# An antibody Fv at the surface of a helix-turn-helix protein

The starting design is an antibody Fv that lies across several helices and a connecting loop of its target, a helix-turn-helix type 11 domain-containing protein from Gammaproteobacteria.

Target: MGNHAWVERDDLMIFFLCKFGVENSPLSKQEIADKIGVSLGSVSYRIGNFNAINGVGSATNFAKLSLKVHEQYSNFSIQKLKAIAFT

Starting design: VH: QVQLQQPGSELVRPGASVKLSCKASGYTFTKHYIHWVKQRPGQGLEWIGNIFPESRITNYNEKFKRKATLTVDTSSNTAYMELSSLTSEDSAVYFCTVRGGQYWGQGTSVTVSS VL: DVVMTQTPLSLPVSLGDQASISCRSSQSVLRGNGDYFLHWYLQKPGQSPKLLIYKASNRFSGVPDRFSGSGSGTDFTLKISRVEAEDLGVYFCSQNDYGSLTFGGGTKLEIK

Modelled complex:
Amino acid sequence: MGNHAWVERDDLMIFFLCKFGVENSPLSKQEIADKIGVSLGSVSYRIGNFNAINGVGSATNFAKLSLKVHEQYSNFSIQKLKAIAFT
Amino acid sequence: QVQLQQPGSELVRPGASVKLSCKASGYTFTKHYIHWVKQRPGQGLEWIGNIFPESRITNYNEKFKRKATLTVDTSSNTAYMELSSLTSEDSAVYFCTVRGGQYWGQGTSVTVSS
Amino acid sequence: DVVMTQTPLSLPVSLGDQASISCRSSQSVLRGNGDYFLHWYLQKPGQSPKLLIYKASNRFSGVPDRFSGSGSGTDFTLKISRVEAEDLGVYFCSQNDYGSLTFGGGTKLEIK
């Protein structure tokens, strides 16, 4: 069955990748895609939600869940966010 | 076309407060963070904080938490920053900026003088 | 907290010279999708900062091609191939970490 229903944990991993980069991520972009159950292209598209929220990149629209995650976790340290996103 | 309109100057007394405005047009005001930045004469740029107008959630640089209060009026597409307990250290130009620093207001020069 | 360090603080030039300004961040500014969220601004006296280069190497609309940005990780450079009078002012680098903005201390490009 086709469509992935995004949940908060999914967007936490995406948001960590956005904020701290692949270099600091416990999982590669592909590993995150596999864990979420989406294509690598879907991960890149989901990163676009957070870029749109911050006025960066070409996208201007974003999911409500991505905004909620951004607002709730934008002040978390790398250690705190890593713990909740990847455990 | 994105525009951020700020008053040119404010003259205020020590110990008073001032409320600076930033009127936005040319984009969906509620859907973008607006940031405030301080620049003292001959000094660099200091980030004060931001606000997301739809949620009104604010984030502050720790240095400015006790100095600045950020609010918005979504009916007039205007962001505000109130600076309290003014001293000479607060004499500066204050900018608003959106889209991660892509568009800037012209700045309000605040002068704190007896 | 991300610290942005610019060098030099002052860069005296003659018109027509090449200029090079360095910006180093205390942490990598590499973000999702492989972009560096490192930006360059010019501020002329009495004006607001104007965006020149975004995401390390992309010229903003209307910016002359004599401006170029390069770098990766934590080490970035702005180059001006032939300085013109209109290029004089203070240059700032900045980073965006999906929350706060952080600015370098600035580099004043001025005539010798």

Heavy-chain residues carry the prefix H:, light-chain residues L:, and target residues none. Numbering runs sequentially along each chain and follows no antibody scheme.

On the heavy side, H:K31 rests against F62, H:Y33 meets I53 and H70, and CDR-H2 reaches L67, E71 and N75. On the light side, L:N33 hydrogen-bonds to K29 and S44, L:F37 touches V56, L:D97 forms a salt bridge with K19, and L:Y98 lies among C18, K19, F50, N51 and N54.

Each step alters the best design so far, called the parent. All structures are modeled, so every effect on binding is a prediction, not a measurement.

## 1. L:G32Q

Carrying L:G32Q, the binder is predicted to bind less well than the parent. The CDR-L1 glycine only grazes L17, C18 and I47. Glutamine fills out against L17 and I47, and its backbone hydrogen-bonds to K29. Although other contacts also form, its neighbors give up hydrogen bonds to E23 and the backbones of K19 and S44, a cost that the gains may fail to cover. The parent is kept.

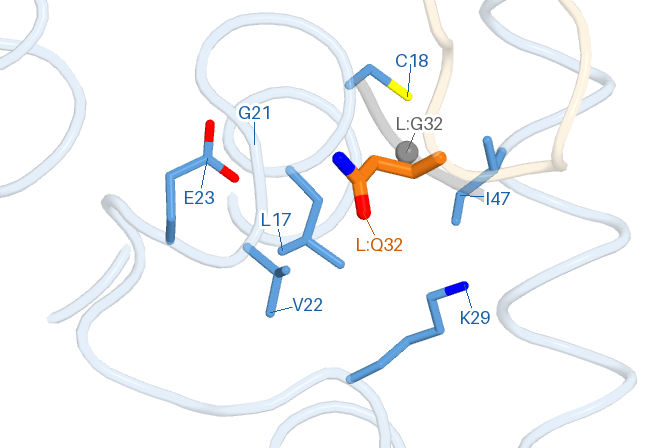
L:G32Q near L17, K29 and I47, with the old side chain in gray, the new one in orange and target residues in blue. Here and below, any dashes link polar atoms that lie close in one sampled model; the text goes by what most predictions agree on, which may be fewer bonds.

## 2. H:K31R and H:P53T

Once H:K31R and H:P53T are introduced, binding is expected to increase. Arginine in CDR-H1 leans on F62 as lysine did, and neither proline nor threonine at H:53 has a lasting target contact. Elsewhere, L:N96 gains a hydrogen bond to N54. Removing proline might relax CDR-H2, but the local contacts do not explain the gain. Both changes are carried forward.

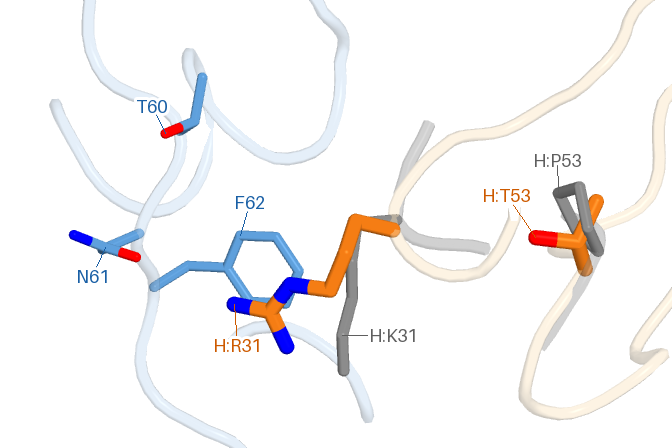
H:K31R and H:P53T, with target residues T60, N61 and F62.

## 3. H:Y33G and L:G99S

By the model's reckoning, the variant with H:Y33G and L:G99S is a stronger binder than the parent. Removing the CDR-H1 tyrosine sacrifices packing against I53 and H70 and a hydrogen bond to H70. In CDR-L3, serine settles against S74, which glycine hardly reached.

Meanwhile H:F52 trades L67 for E71 and S74, and H:H32 meets F62. The missing ring may leave its neighbors room to fit better, though its effect cannot be separated from the serine's. This variant becomes the parent.

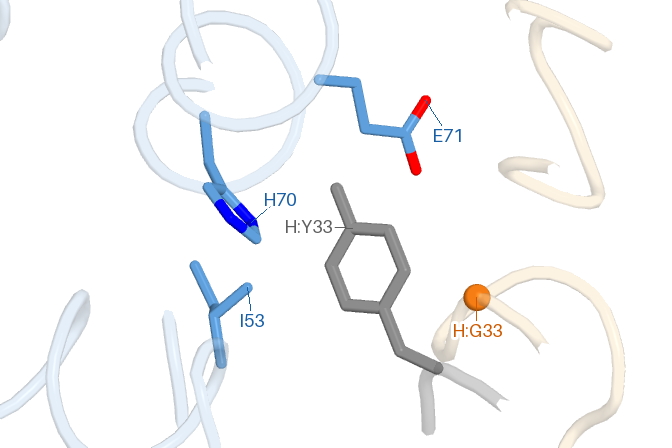
H:Y33G beside I53, H70 and E71.

## 4. L:F37M

With L:F37M, predicted binding is greatly impaired. In the current parent, this CDR-L1 phenylalanine lies against N51 and N54, whereas methionine finds no stable partner. Nearby L:N33 exchanges its hydrogen bonds to K29 and the S44 backbone for bonding to N51. A flat, rigid ring probably covers the asparagine amides better than a flexible chain can. Phenylalanine stays.

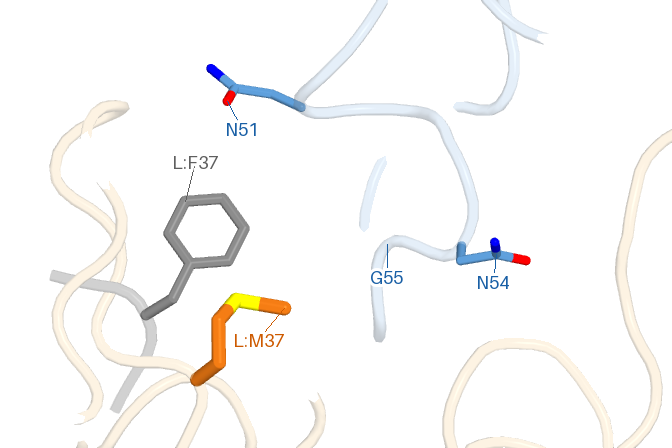
L:F37M with N51, N54 and G55.

## 5. L:Y98Q

In the L:Y98Q variant, binding is expected to decrease. The CDR-L3 tyrosine nestles among F15, C18, K19, F50, N54 and H70 and hydrogen-bonds to N51. Glutamine keeps part of this packing and reaches S74, but loses C18, F50 and the hydrogen bonds to N51 and H70. It seems too slender and polar to fill a partly aromatic site, and is not retained.

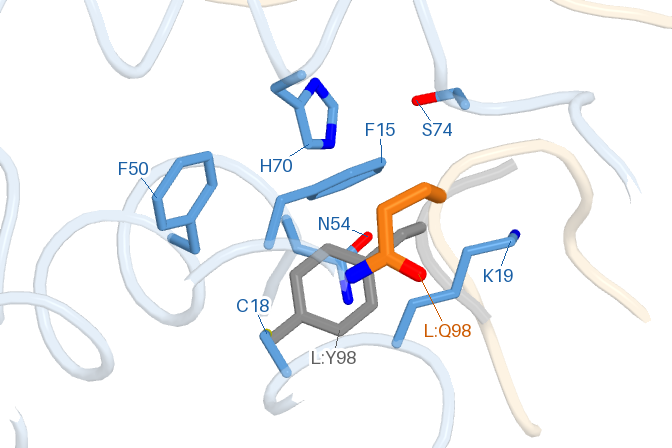
L:Y98Q among F15, C18, K19, F50, N54 and H70.

## 6. H:G33Y and L:F60A

The model makes the variant with H:G33Y and L:F60A a weaker binder than the parent. Position L:60, in CDR-L2, has no lasting target contact in either form. The restored tyrosine recovers I53 and H70, while H:F52 returns from E71 and S74 to L67 and H:H32 leaves F62. This reversal of step 3 suggests that a ring at H:33 imposes a poorer arrangement, although an indirect cost of L:F60A remains possible. Both changes are dropped.

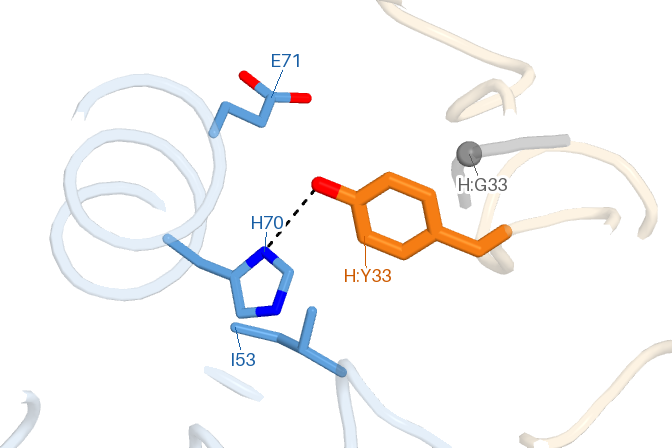
H:G33Y beside I53, H70 and E71.

## 7. H:R31N and L:Y54S

Carrying H:R31N and L:Y54S, the binder is predicted to be severely impaired. Asparagine loses the arginine's contact with F62, and serine loses the framework tyrosine's contacts with V56 and G57. The Fv also shifts on the target. Both shorter side chains withdraw from the same target loop, which plausibly helps seat the binder, but their shares of the loss are unknown. The parent stands.

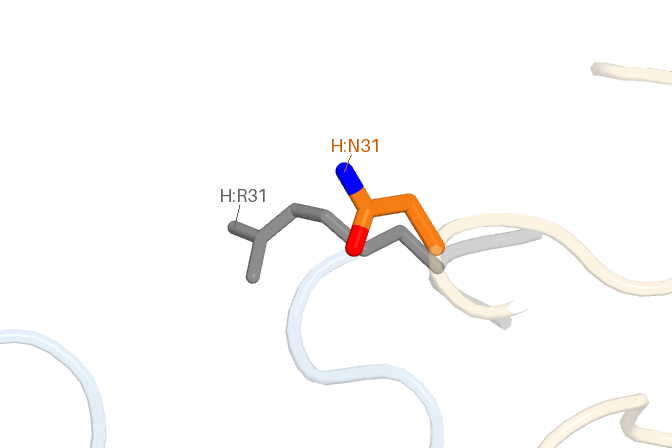
H:R31N, with the old binder overlaid on the new pose and no target residue near enough to draw.

## 8. L:F37Y

Once L:F37Y is made, binding is expected to fall below the parent's. The ring still touches N54, but a hydrogen bond replaces its packing against N51, and L:N33 loses its bond to the S44 backbone. The hydroxyl may cost more in crowding and lost hydration than it returns. Phenylalanine is kept.

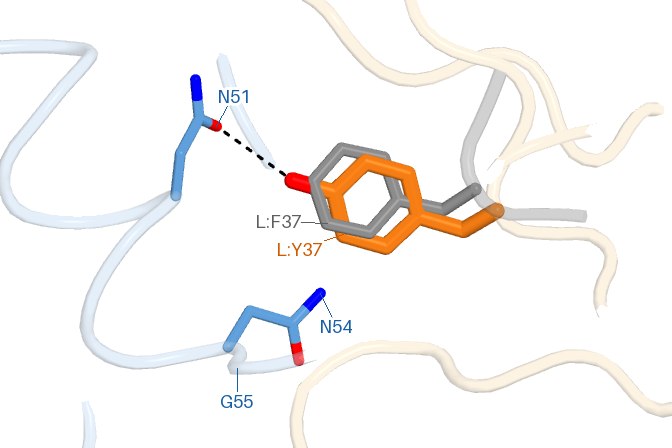
L:F37Y with N51, N54 and G55.

## 9. H:F52L and H:S55N

As modeled, the variant with H:F52L and H:S55N is a much weaker binder. Phenylalanine spans H70, E71 and S74, while leucine reaches only E71. Serine hydrogen-bonds to E71, which asparagine merely brushes. Each change appears to loosen the hold of CDR-H2 on this helix, and neither is carried forward.

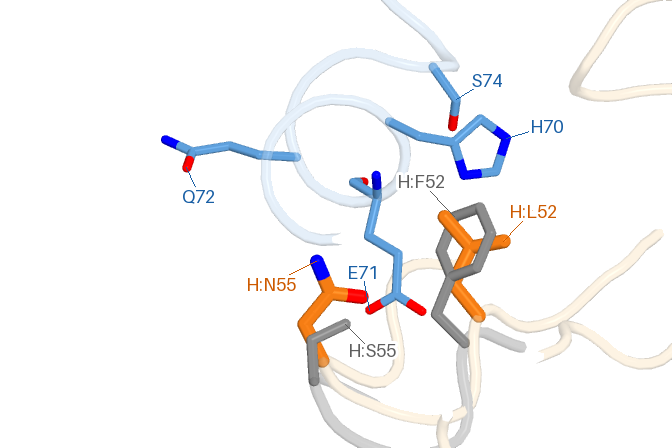
H:F52L and H:S55N facing H70, E71, Q72 and S74.

## 10. L:G32L

With L:G32L, predicted binding is essentially unchanged. Like glutamine in step 1, leucine presses against L17 and I47, where glycine makes only glancing contact. The adjacent L:N33 gains a hydrogen bond to N51 but loses those to K29 and the S44 backbone. A nonpolar side chain may suit this patch just well enough to offset the disturbance to the loop. Glycine remains.

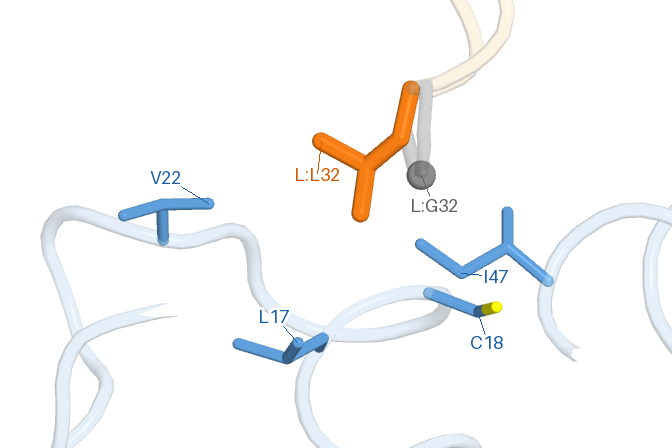
L:G32L near L17, C18, V22 and I47.

## 11. H:E54Y

In the H:E54Y variant, binding is expected to increase. The CDR-H2 glutamate has no persistent target contact, despite the lysines in this region. Tyrosine lies along K64, L67 and K68, and neighboring H:S55 closes against E71. Across the interface, L:G32 and L:Y98 gain hydrogen bonds to N51 and the C18 backbone, respectively.

Lysine carries its charge on a long hydrocarbon stem, and these stems, together with the leucine, probably make a good bed for a ring. The variant becomes the parent.

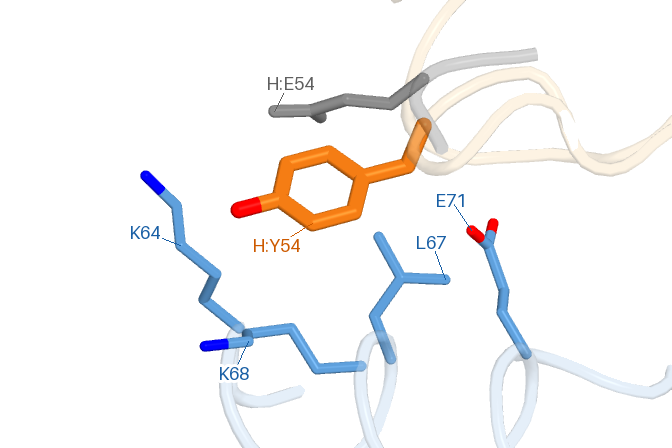
H:E54Y alongside K64, L67, K68 and E71.

## 12. H:F52Y and H:R99S

By the model's reckoning, H:F52Y with H:R99S gives a far weaker binder. Tyrosine keeps E71 and S74 and adds a hydrogen bond to S74, but leaves H70. In CDR-H3, arginine hydrogen-bonds to the backbone of G57 and A59, whereas serine touches N54 and bonds to its backbone. Losing the long reach to the target loop may matter, as may losing H70, but the pair cannot be disentangled. Neither change is kept.

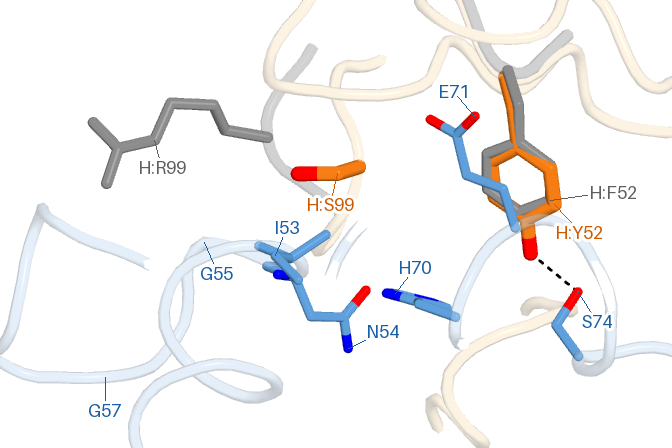
H:R99S and H:F52Y, with N54, G57, H70, E71 and S74.

## 13. H:F52E and L:Y98M

Carrying H:F52E and L:Y98M, the binder suffers a large loss in predicted binding. Glutamate hydrogen-bonds to H70 but puts a negative charge beside E71, where the ring was neutral. Methionine preserves much of the tyrosine's packing, yet loses its hydrogen bonds to C18, N51 and H70. Charge repulsion and missing polar contacts are both credible causes. The parent is retained.

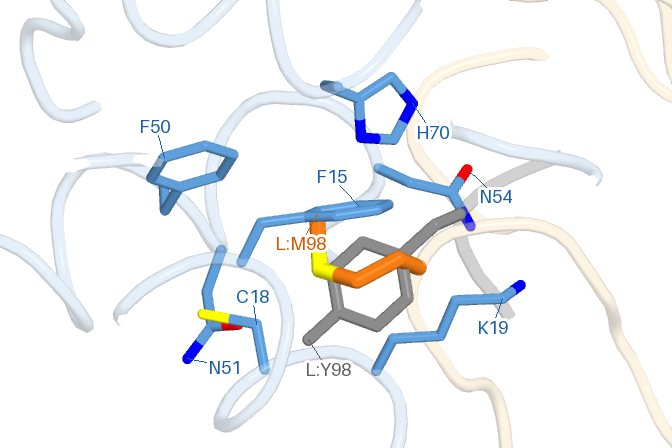
L:Y98M among F15, C18, K19, F50, N51 and H70.

## 14. H:R31K

Once H:R31K is made, binding is expected to stay about level with the parent's. Lysine rests on F62 as arginine does and adds a hydrogen bond to the T60 backbone, so either long, basic side chain seems to serve. This hints that H:P53T mattered in step 2, although the background has since changed. Arginine stays.

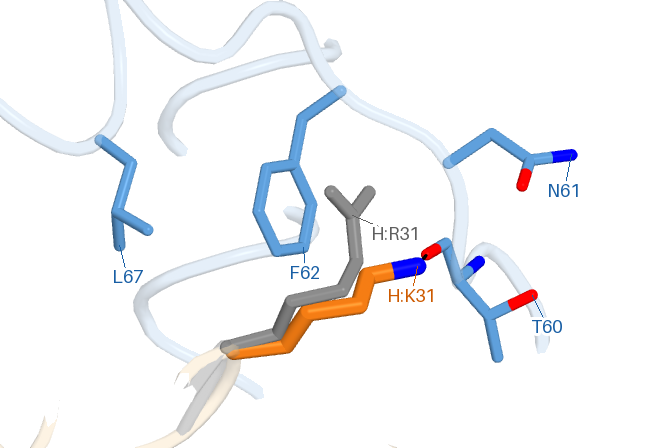
H:R31K near T60, N61, F62 and L67.

## 15. H:F52L

The model rates the H:F52L variant a weaker binder than the parent. Leucine again holds E71 but lets go of H70 and S74, and farther away L:F37 slips off N51 and N54. The breadth of the phenyl ring thus appears valuable in itself. The larger loss in step 9 suggests that H:S55N carried its own cost, though the parents differ. The change is discarded.

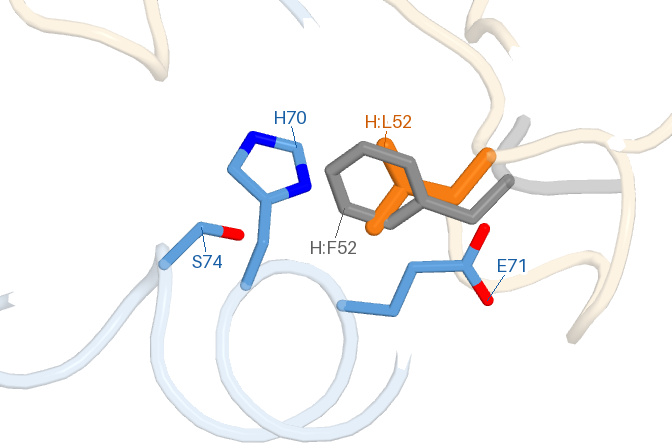
H:F52L facing H70, E71 and S74.

## 16. H:T53R and H:N59T

With H:T53R and H:N59T, predicted binding is sharply impaired. Threonine at H:53 skims E71, and arginine finds no lasting partner. At H:59, threonine still hydrogen-bonds to N75 and also rests against it. The light chain loses some contact with S44 and C18, but the contacts do not account for so large a drop. Both changes are set aside.

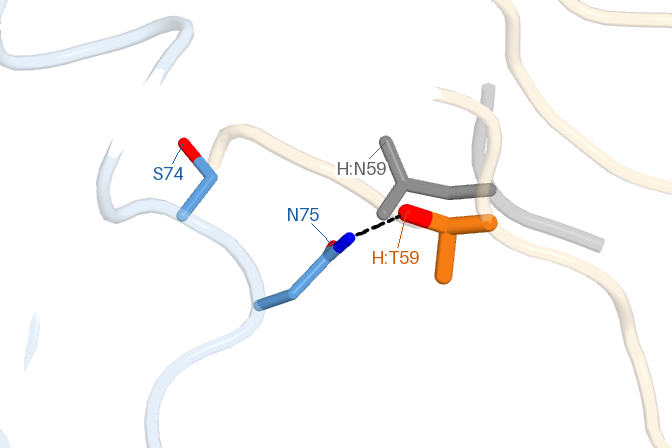
H:N59T beside S74 and N75.

## 17. L:S99D

In the L:S99D variant, binding is expected to decrease greatly. Aspartate keeps the serine's contact with S74 and extends to N75, but forms no salt bridge. L:G32 switches its backbone hydrogen bond from N51 to C18, while L:N33 loses its bond to K29 and L:Y98 its bond to the C18 backbone. An unpaired charge at the interface may be costly and may unsettle these loops. Serine is kept.

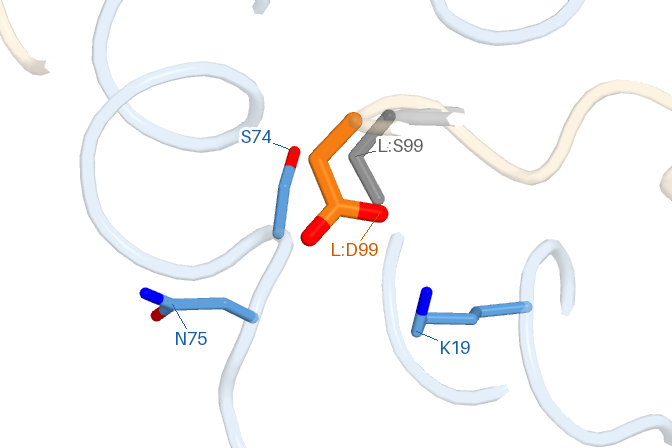
L:S99D with K19, S74 and N75.

## The resulting design

The best design is the one from step 11, which carries H:K31R, H:Y33G, H:P53T, H:E54Y and L:G99S. It is predicted to bind far better than the starting design, and its interface is modeled with confidence.

Final design: VH: QVQLQQPGSELVRPGASVKLSCKASGYTFTRHGIHWVKQRPGQGLEWIGNIFTYSRITNYNEKFKRKATLTVDTSSNTAYMELSSLTSEDSAVYFCTVRGGQYWGQGTSVTVSS VL: DVVMTQTPLSLPVSLGDQASISCRSSQSVLRGNGDYFLHWYLQKPGQSPKLLIYKASNRFSGVPDRFSGSGSGTDFTLKISRVEAEDLGVYFCSQNDYSSLTFGGGTKLEIK

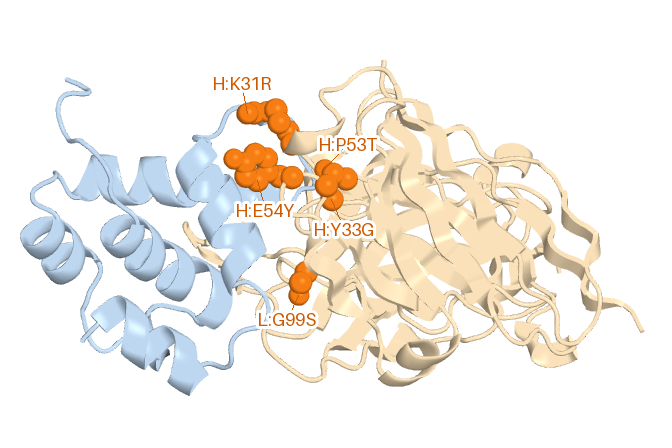
The final complex, with the target in pale blue, the binder in pale orange and side chains that differ from the start as orange spheres.

## What this target wants

The predictions favor aromatic side chains matched to their surroundings. Tyrosine at L:98 combines packing around F15 and F50 with hydrogen bonding, and tyrosine at H:54 covers K64, L67 and K68. Phenylalanine is preferred at L:37, against N51 and N54, and at H:52, across H70, E71 and S74.

Around these rings, the favored residues are small: glycine at H:33 together with serine at L:99, threonine at H:53, and serine at H:55 bonding to E71. Enlarging L:G32 brings no predicted benefit. The best model holds the target loop with H:R99, L:Y54 and a long basic residue at H:31, and reaches N75 with H:N59, though much of the evidence for these supporting positions comes from paired changes.

The predictions argue against swapping the key rings for flexible chains, shortening the residues that reach the loop, and placing an acid at L:99 or, less certainly, at H:52. A new hydrogen bond or contact is not enough to recommend a change, because it often comes at the expense of others.